# Nanobody edits against a Cupriavidus antibiotic biosynthesis monooxygenase

Target, antibiotic biosynthesis monooxygenase from Cupriavidus (possibly a single domain): MHTVVRTYSGSGASELFDLLAQHKDEIEPLMREVQGLLSYTLVRGDAGGFSVTTCTDKAGTDESVKVAKTWIAEHATGISVGAPTITEGTVIVQSK

Starting nanobody, numbered sequentially along the chain: EVQLVESGGGLVQAGGSLRLSCVASGITLEDTWMAWYRQPPGNERDWVATIYRRAPLYADSVKGRFTVSRDNAKNTLYLQMNSLEPEDTATYYCWDLFLGIWGQGTLVTVSS

Predicted starting complex, target first:
Amino acid sequence: MHTVVRTYSGSGASELFDLLAQHKDEIEPLMREVQGLLSYTLVRGDAGGFSVTTCTDKAGTDESVKVAKTWIAEHATGISVGAPTITEGTVIVQSK
Amino acid sequence: EVQLVESGGGLVQAGGSLRLSCVASGITLEDTWMAWYRQPPGNERDWVATIYRRAPLYADSVKGRFTVSRDNAKNTLYLQMNSLEPEDTATYYCWDLFLGIWGQGTLVTVSS
């Protein structure tokens, strides 16, 4: 079981999260198609936000990063946002 | 050899319909991110529609008029284009994210 956190901050990140919120009904079923997806949480902060994706293995979380990057490239034309900070690892404890 | 080959382009009057096909050879398309892009004459490629497994996505300019679908048995990606407008005139390309490959393109011309 593997988790990846993608954190967006700086210039354009707030506009990106405005766009993500607008498309939430499309993003949710899109992320459900990621192989081995166990959970996906998208969190808006004051100046950007982050996502937390947990999959059965690293192949799933790696796929989720590619999907998200491509979704942003397809939808966020005109928004200049930097690459996310990526933090990932093997899950030691998960509680419902 | 892995290839994507688009077909179904042509000349159509405004308000008309076309269906584009993108046939994959040398690979199986079952679990991949497939997209349609278009390049209007003298412009850059613009995203049109995507299908990731069963989840379709559309650019705002085509939403409600275009439908993307995939037939895994035929290893083929489709773009059904309805209510075509002159602004839809472009070379249409299919693209696979995980293979990182593009097709050669098929020209669609919409006349007024």

All structures and binding effects described here were computed, and none was measured in a laboratory.

## F98S

The binder's Phe98, in CDR3, lay against Glu63 and Lys66 on a target helix. Given F98S, predicted binding rose, and this mutant became the working design.

Ser98 made no lasting contact, and the binder's Leu57 lost touch with the target's His75. The contacts did not explain the gain.

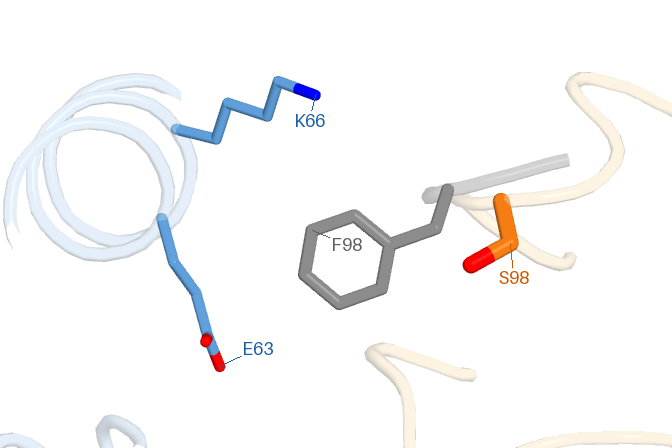
F98S beside the target's Glu63 and Lys66, with the old side chain gray, the new one orange and target residues blue. Each close-up shows one of several predicted models, with close polar atoms joined by dashes; some don't hold up in repeat predictions, and the text doesn't count them.

## L57V

Leu57, in the binder's CDR2, rested on the target's Leu30. Our model estimated that L57V greatly diminished binding, so the edit was dropped.

Val57 touched the target's Glu26 and His75 instead, while the binder's Trp33 lost its contact with the target's Trp71 and its packing and hydrogen bond with Glu74. Valine is shorter than leucine and branches nearer the backbone, which may have changed how the binder sat.

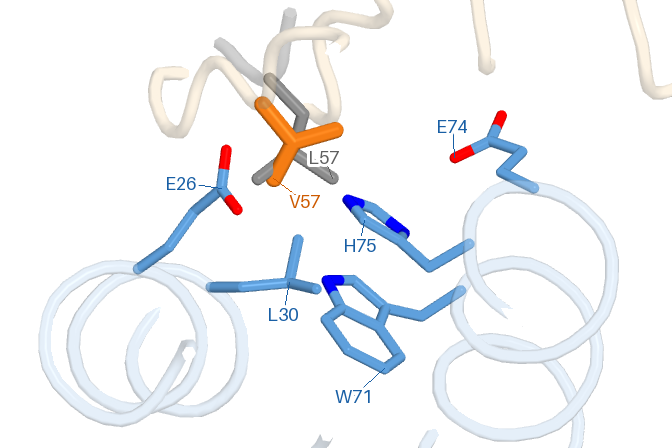
L57V with the target's Glu26, Leu30, Trp71, Glu74 and His75.

## A55D, L57T and L97Y

The binder's Ala55 and Leu57 both met the target's Leu30, and Leu97 in CDR3 grazed the target's Thr70. With these edits, the binder ended up binding far worse in the prediction, and none was kept.

The mutant could not be placed reliably on the target. A charge and a hydroxyl group beside the nonpolar Leu30 may have been costly, though the tyrosine could also have contributed.

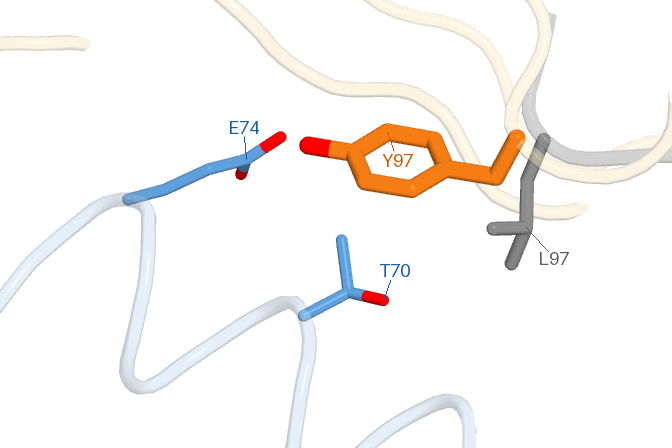
L97Y near the target's Thr70 and Glu74, with the mutant overlaid on the earlier design's pose.

## L97G alongside Trp33 and Ser98

This edit removed the side chain of the binder's Leu97, which only brushed the target's Thr70. The result was a large loss of predicted affinity, and the working design stayed as it was.

Gly97 remained at the edge of Thr70, but the binder's framework residue Trp47 lost its hydrogen bond to the target's Glu74. In this setting, glycine may have let the binder settle in a way that served Glu74 less well.

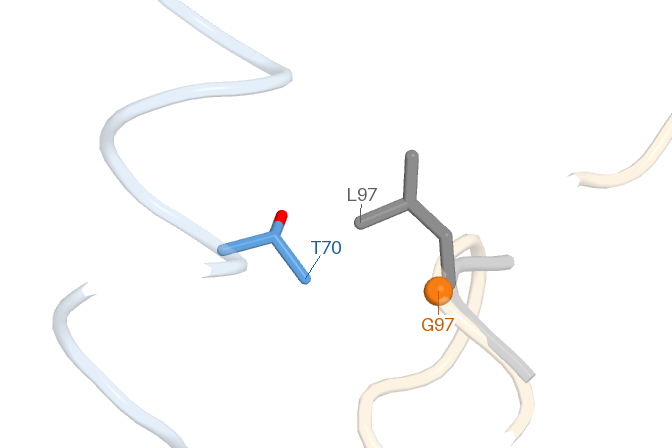
L97G near the target's Thr70, with the old binder overlaid on the new pose.

## W33Y, S98F and L99N

The binder's Trp33, in CDR1, spanned the target's Leu30, Val67, Thr70, Trp71 and Glu74 and hydrogen-bonded to Glu74. Its Ser98 and Leu99 had no regular partners. According to the prediction, the edits made the binder better at holding the target, and all three entered the working design.

Tyr33 covered only Leu30 and Thr70, the restored Phe98 lay across the target's Lys66, Val67 and Thr70, and Asn99 stayed free. Glu74 traded its hydrogen bonds from the binder's Trp33, Trp47 and Thr50 for one from Tyr37. The binder's Arg54 backbone also bonded to the target's Glu33, and Leu57 reached the target's Glu26. The smaller ring at 33 may have made room for Phe98 on the helix, but no edit could be credited individually.

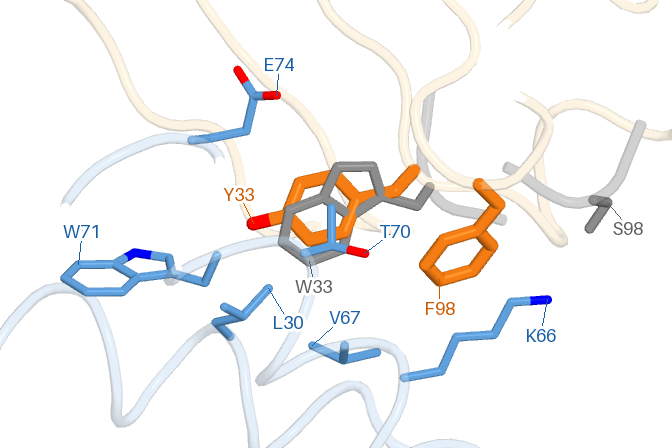
W33Y and S98F with the target's Leu30, Lys66, Val67, Thr70, Trp71 and Glu74.

## Y33R, L97M and F98Y

The binder's Tyr33, Leu97 and Phe98 all touched the target's Thr70. Tyr33 also met Leu30, Leu97 met Glu74, and Phe98 met Lys66 and Val67. Given these edits, modelled binding dropped sharply, and they were discarded.

No dependable binding position emerged. One possibility is that arginine's charge suited the nonpolar surface around Leu30 poorly, despite the acidic Glu74 nearby.

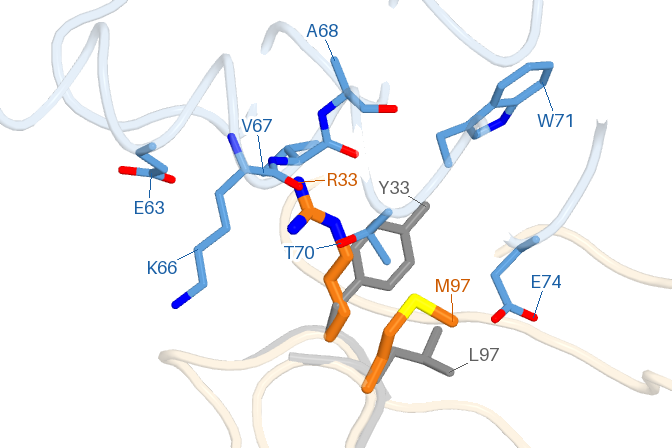
Y33R and L97M near target residues including Val67, Thr70, Trp71 and Glu74, with the mutant overlaid on the earlier pose.

## R53F, A55T and L57G

In CDR2, the binder's Arg53 formed a salt bridge with the target's Glu63 and hydrogen-bonded to the backbone of Glu33. Ala55 touched the target's Leu30, and Leu57 touched Glu26 and His75. Our model estimated that the edits severely weakened binding, and the working design was unchanged.

The binder shifted. Phe53 bonded to Glu33 through its own backbone but could form no salt bridge, while Thr55 and Gly57 hardly reached the target. The binder's Tyr33 left Thr70 for the target's stretch from Leu30 to Val34, and Tyr37 and Trp47 released Glu74 and His75, respectively. Losing charge pairing and nonpolar packing together probably unseated the loop.

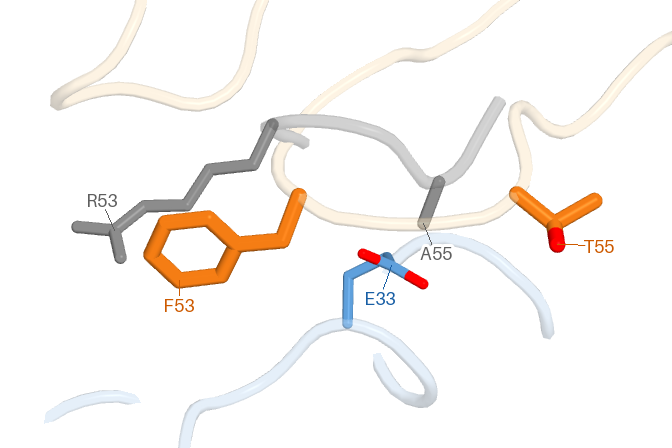
R53F and A55T near the target's Glu33, with the old binder overlaid on the new pose.

## L97G alongside Tyr33 and Phe98

The binder's Leu97 now pressed against the target's Thr70 and Glu74. As for L97G in this setting, the binder ended up binding far better in the prediction, and the mutant became the working design.

Gly97 only skimmed Thr70. The binder's Tyr33 now packed against Glu74 and hydrogen-bonded to it, and Trp47 regained its bond there. Tyr37 gave up its own bond, and Leu57 left the target's His75. Removing the leucine probably cleared room for Tyr33 to reach the carboxylate. The same edit had cost the Trp47 bond earlier, so its value evidently depended on the neighboring residues.

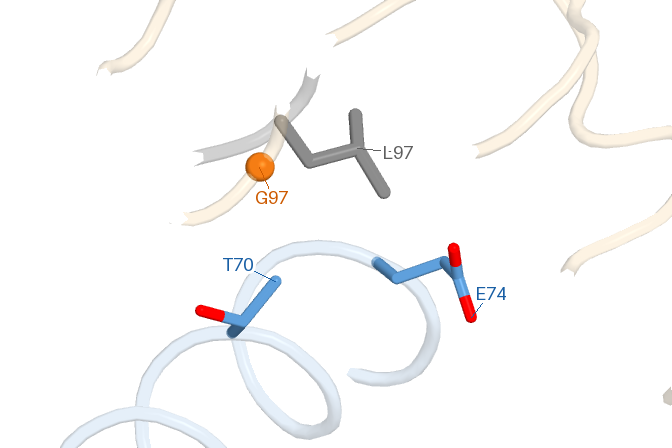
L97G with the target's Thr70 and Glu74.

## T32S

The binder's Thr32, in CDR1, had no persistent target contact. T32S left predicted affinity about level and was not adopted.

Ser32 also stayed clear of the target, so the missing methyl group probably mattered little.

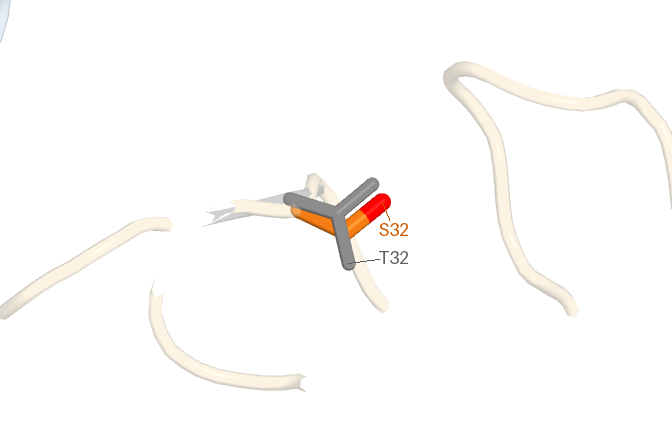
T32S, with no target residue close enough to draw.

## Y33V, R53K and L57P

The binder's Tyr33 touched the target's Leu30, Thr70 and Glu74, Arg53 engaged Glu33 and Glu63, and Leu57 rested on Glu26. According to the prediction, these edits made the binder much worse at holding the target, and they were rejected.

The mutant had no convincing placement. Valine could not supply tyrosine's hydrogen bond to Glu74, and proline may have distorted the CDR2 backbone, but their effects could not be separated from the lysine's.

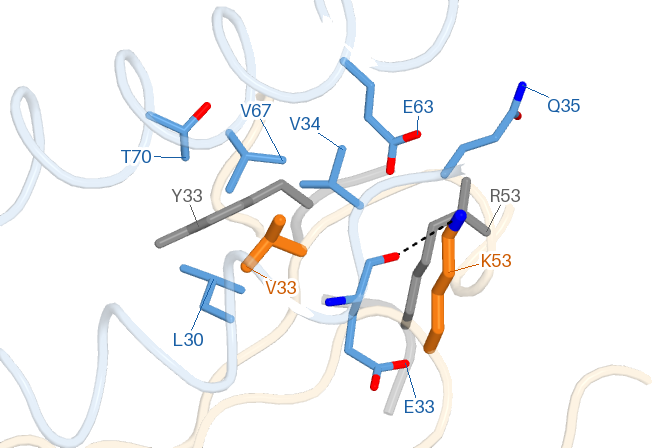
Y33V and R53K with target residues including Leu30, Glu33, Glu63, Val67 and Thr70.

## D31T

Asp31, in the binder's CDR1, lacked a stable partner on the target. Given D31T, computed binding stayed roughly level, and the working design kept its aspartate.

Thr31 found no partner either, although the binder's Tyr33 picked up the target's Val67. The charge at 31 appeared to matter little.

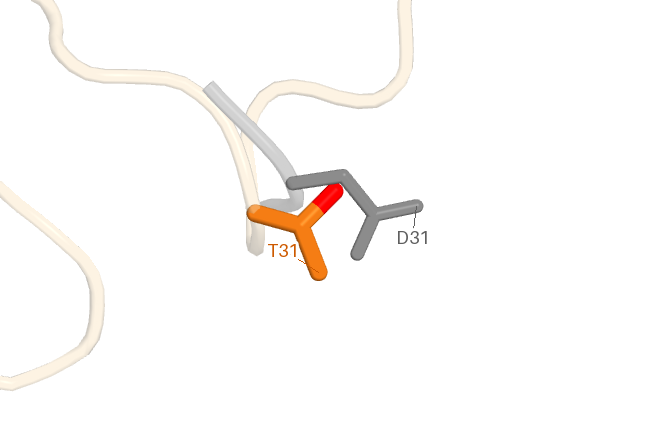
D31T, with no target residue within drawing range.

## R53K, A55V and F98S

The binder's Arg53 held the target's Glu33 and Glu63, Ala55 touched Leu30, and Phe98 covered Lys66, Val67 and Thr70. Our model estimated that the edits greatly reduced binding, so they were set aside.

Lys53 reproduced arginine's contacts, and Val55 touched both Leu30 and Glu33, but Ser98 made no lasting contact. The binder's Tyr33 moved from Leu30 to Val67, Thr50 packed on the target's Glu74, and Arg54 lost its backbone bond to Glu33. The phenyl ring may have mattered more here than in the starting design, or the bulkier valine may have nudged CDR2.

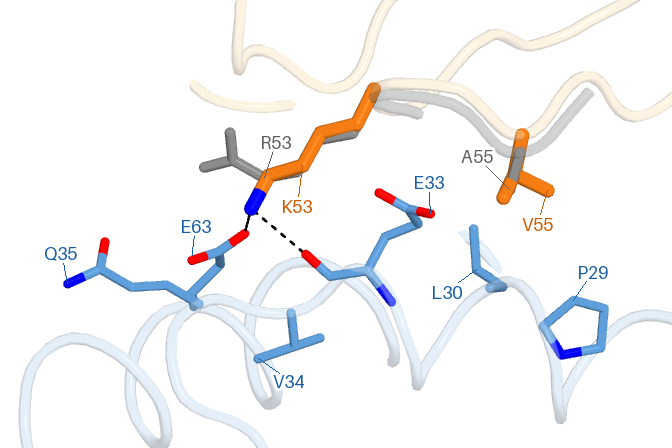
R53K and A55V with target residues including Pro29, Leu30, Glu33 and Glu63.

## Y33L, Y52K and R54K

The binder's Tyr33 hydrogen-bonded to the target's Glu74. Tyr52 in CDR2 lay among the target's Leu30, Glu33, Val34, Glu63 and Val67 and bonded to Glu63, while Arg54 formed a salt bridge and a backbone bond with Glu33. With these edits, the binder was predicted to end up binding far worse, and none was retained.

Its position on the target could not be established. Both tyrosines had paired a ring on nonpolar surface with a hydrogen bond to a glutamate, and neither leucine nor lysine was likely to fill both roles.

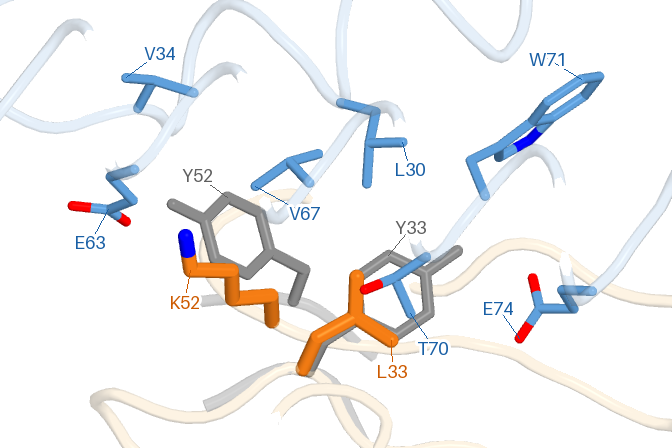
Y52K and Y33L near target residues including Leu30, Val34, Glu63, Val67 and Glu74, with the mutant overlaid on the earlier pose.

## R53K, Y58K and F98Y

The binder's Arg53 paired with the target's Glu63 and bonded to Glu33, Tyr58 in CDR2 grazed Glu26, and Phe98 lay on Lys66, Val67 and Thr70. This mutant showed a steep loss of predicted affinity and was not carried forward.

Lys53 again kept arginine's contacts, Lys58 found no partner, and Tyr98 missed Val67. The binder's Tyr52 lost the target's Val34, Ala55 lost Leu30, and the framework's Lys63 lost its salt bridge to Glu26. These scattered losses suggested a looser fit without identifying the edit responsible.

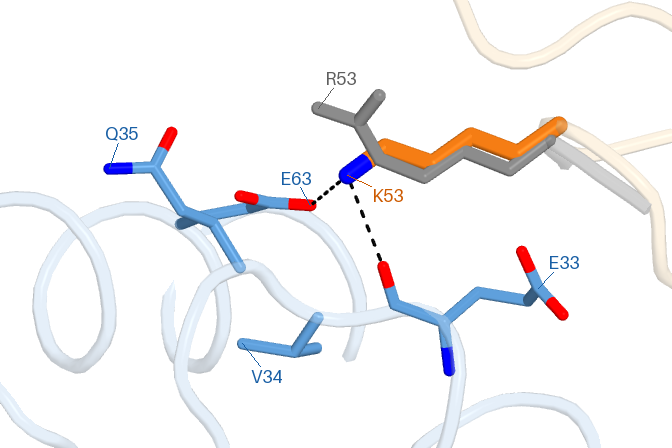
R53K with the target's Glu33, Val34, Gln35 and Glu63.

## Y33M, R54K and G97R

The binder's Tyr33 spanned the target's Leu30, Thr70 and Glu74, Arg54 gripped Glu33, and Gly97 lightly touched Thr70. According to the prediction, the edits left the binder much less able to hold the target, and the working design stood.

Met33 touched Val67 and Thr70 without bonding to Glu74, and Lys54 kept only packing with Glu33. Arg97 hydrogen-bonded to Thr70, but the binder's Trp95 and Phe98 both lost that residue, possibly crowded out by the long side chain. New packing by the binder's Thr50 on Glu74 and Leu57 on the target's Trp71 apparently did not compensate.

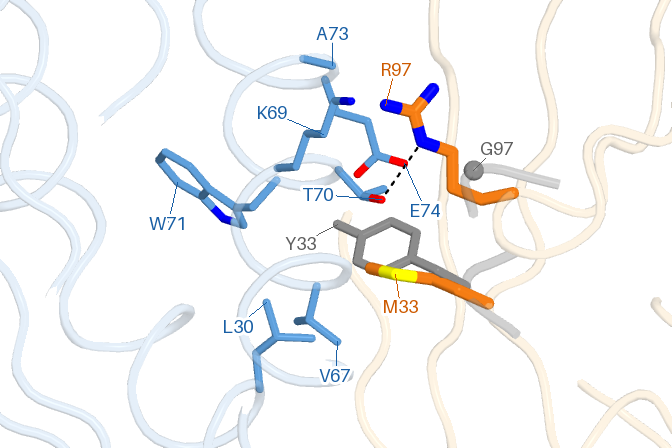
Y33M and G97R with target residues including Leu30, Val67, Thr70, Trp71 and Glu74.

## Y33T, T50R and Y52W

The binder's Tyr33 and its CDR2 residue Thr50 both hydrogen-bonded to the target's Glu74, and Tyr52 bonded to Glu63. Given these edits, expected binding fell steeply, and they were dropped.

Arg50 formed a salt bridge with Glu74, but Thr33 touched only the target's Thr70, and the binder's Trp47 lost its Glu74 bond. Trp52 kept packing on the target's Leu30, Glu63 and Val67 but lost the hydrogen bond and the contacts with Glu33 and Val34. The binder's Arg54 also lost its backbone bond to Glu33. The new salt bridge probably could not replace so much fitted contact.

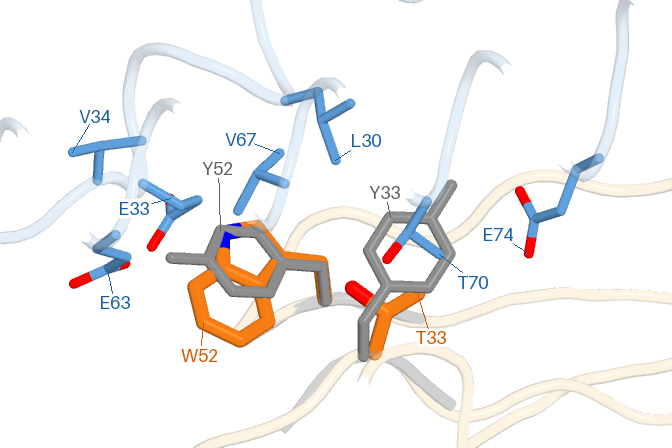
Y52W and Y33T with target residues including Leu30, Glu33, Glu63, Val67, Thr70 and Glu74.

## The final design

The best design carried W33Y, L97G and L99N, with position 98 back at phenylalanine. It was predicted to bind far better than the starting nanobody, with a confidently modelled interface.

Final sequence: EVQLVESGGGLVQAGGSLRLSCVASGITLEDTYMAWYRQPPGNERDWVATIYRRAPLYADSVKGRFTVSRDNAKNTLYLQMNSLEPEDTATYYCWDGFNGIWGQGTLVTVSS

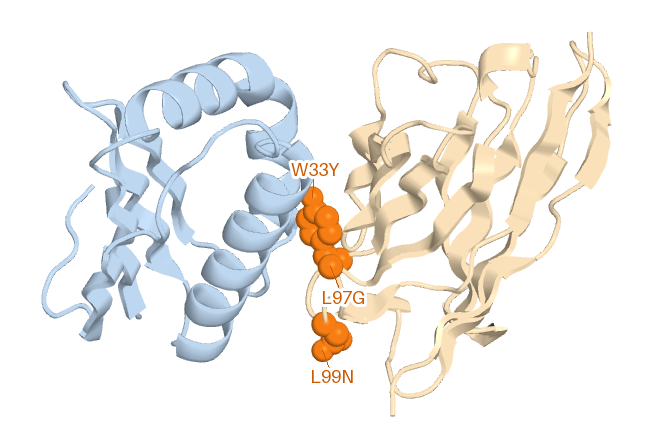
The whole final complex, with the target pale blue, the binder pale orange and side chains that differ from the start as orange spheres.

## What the predictions favored for this target

The predictions favored a binder that covered the target's Leu30, Val34, Val67 and Thr70 with aromatic rings while pairing with the surrounding glutamates. The binder's Tyr33 and Tyr52 did both, bonding to Glu74 and Glu63, respectively. Trp47 and Thr50 gave Glu74 further hydrogen bonds, and the positive Arg53, Arg54 and Lys63 paired with the target's Glu63, Glu33 and Glu26, in that order.

Nonpolar side chains completed the binder's surface: a small Ala55 on the target's Leu30, Leu57 on Glu26, and Trp95 and Phe98 along the helix bearing Thr70. Glycine was favored at 97, but only in the design carrying Tyr33, Phe98 and Asn99. Binder positions 31 and 32 tolerated the modest changes tried.

The predictions argued against shortening Leu57. They also disfavored mutants with a nonaromatic residue at 33 or with Tyr52, Arg53 or Arg54 replaced, even arginine by lysine. Those mutants all carried several edits, so the evidence against any one substitution was weaker.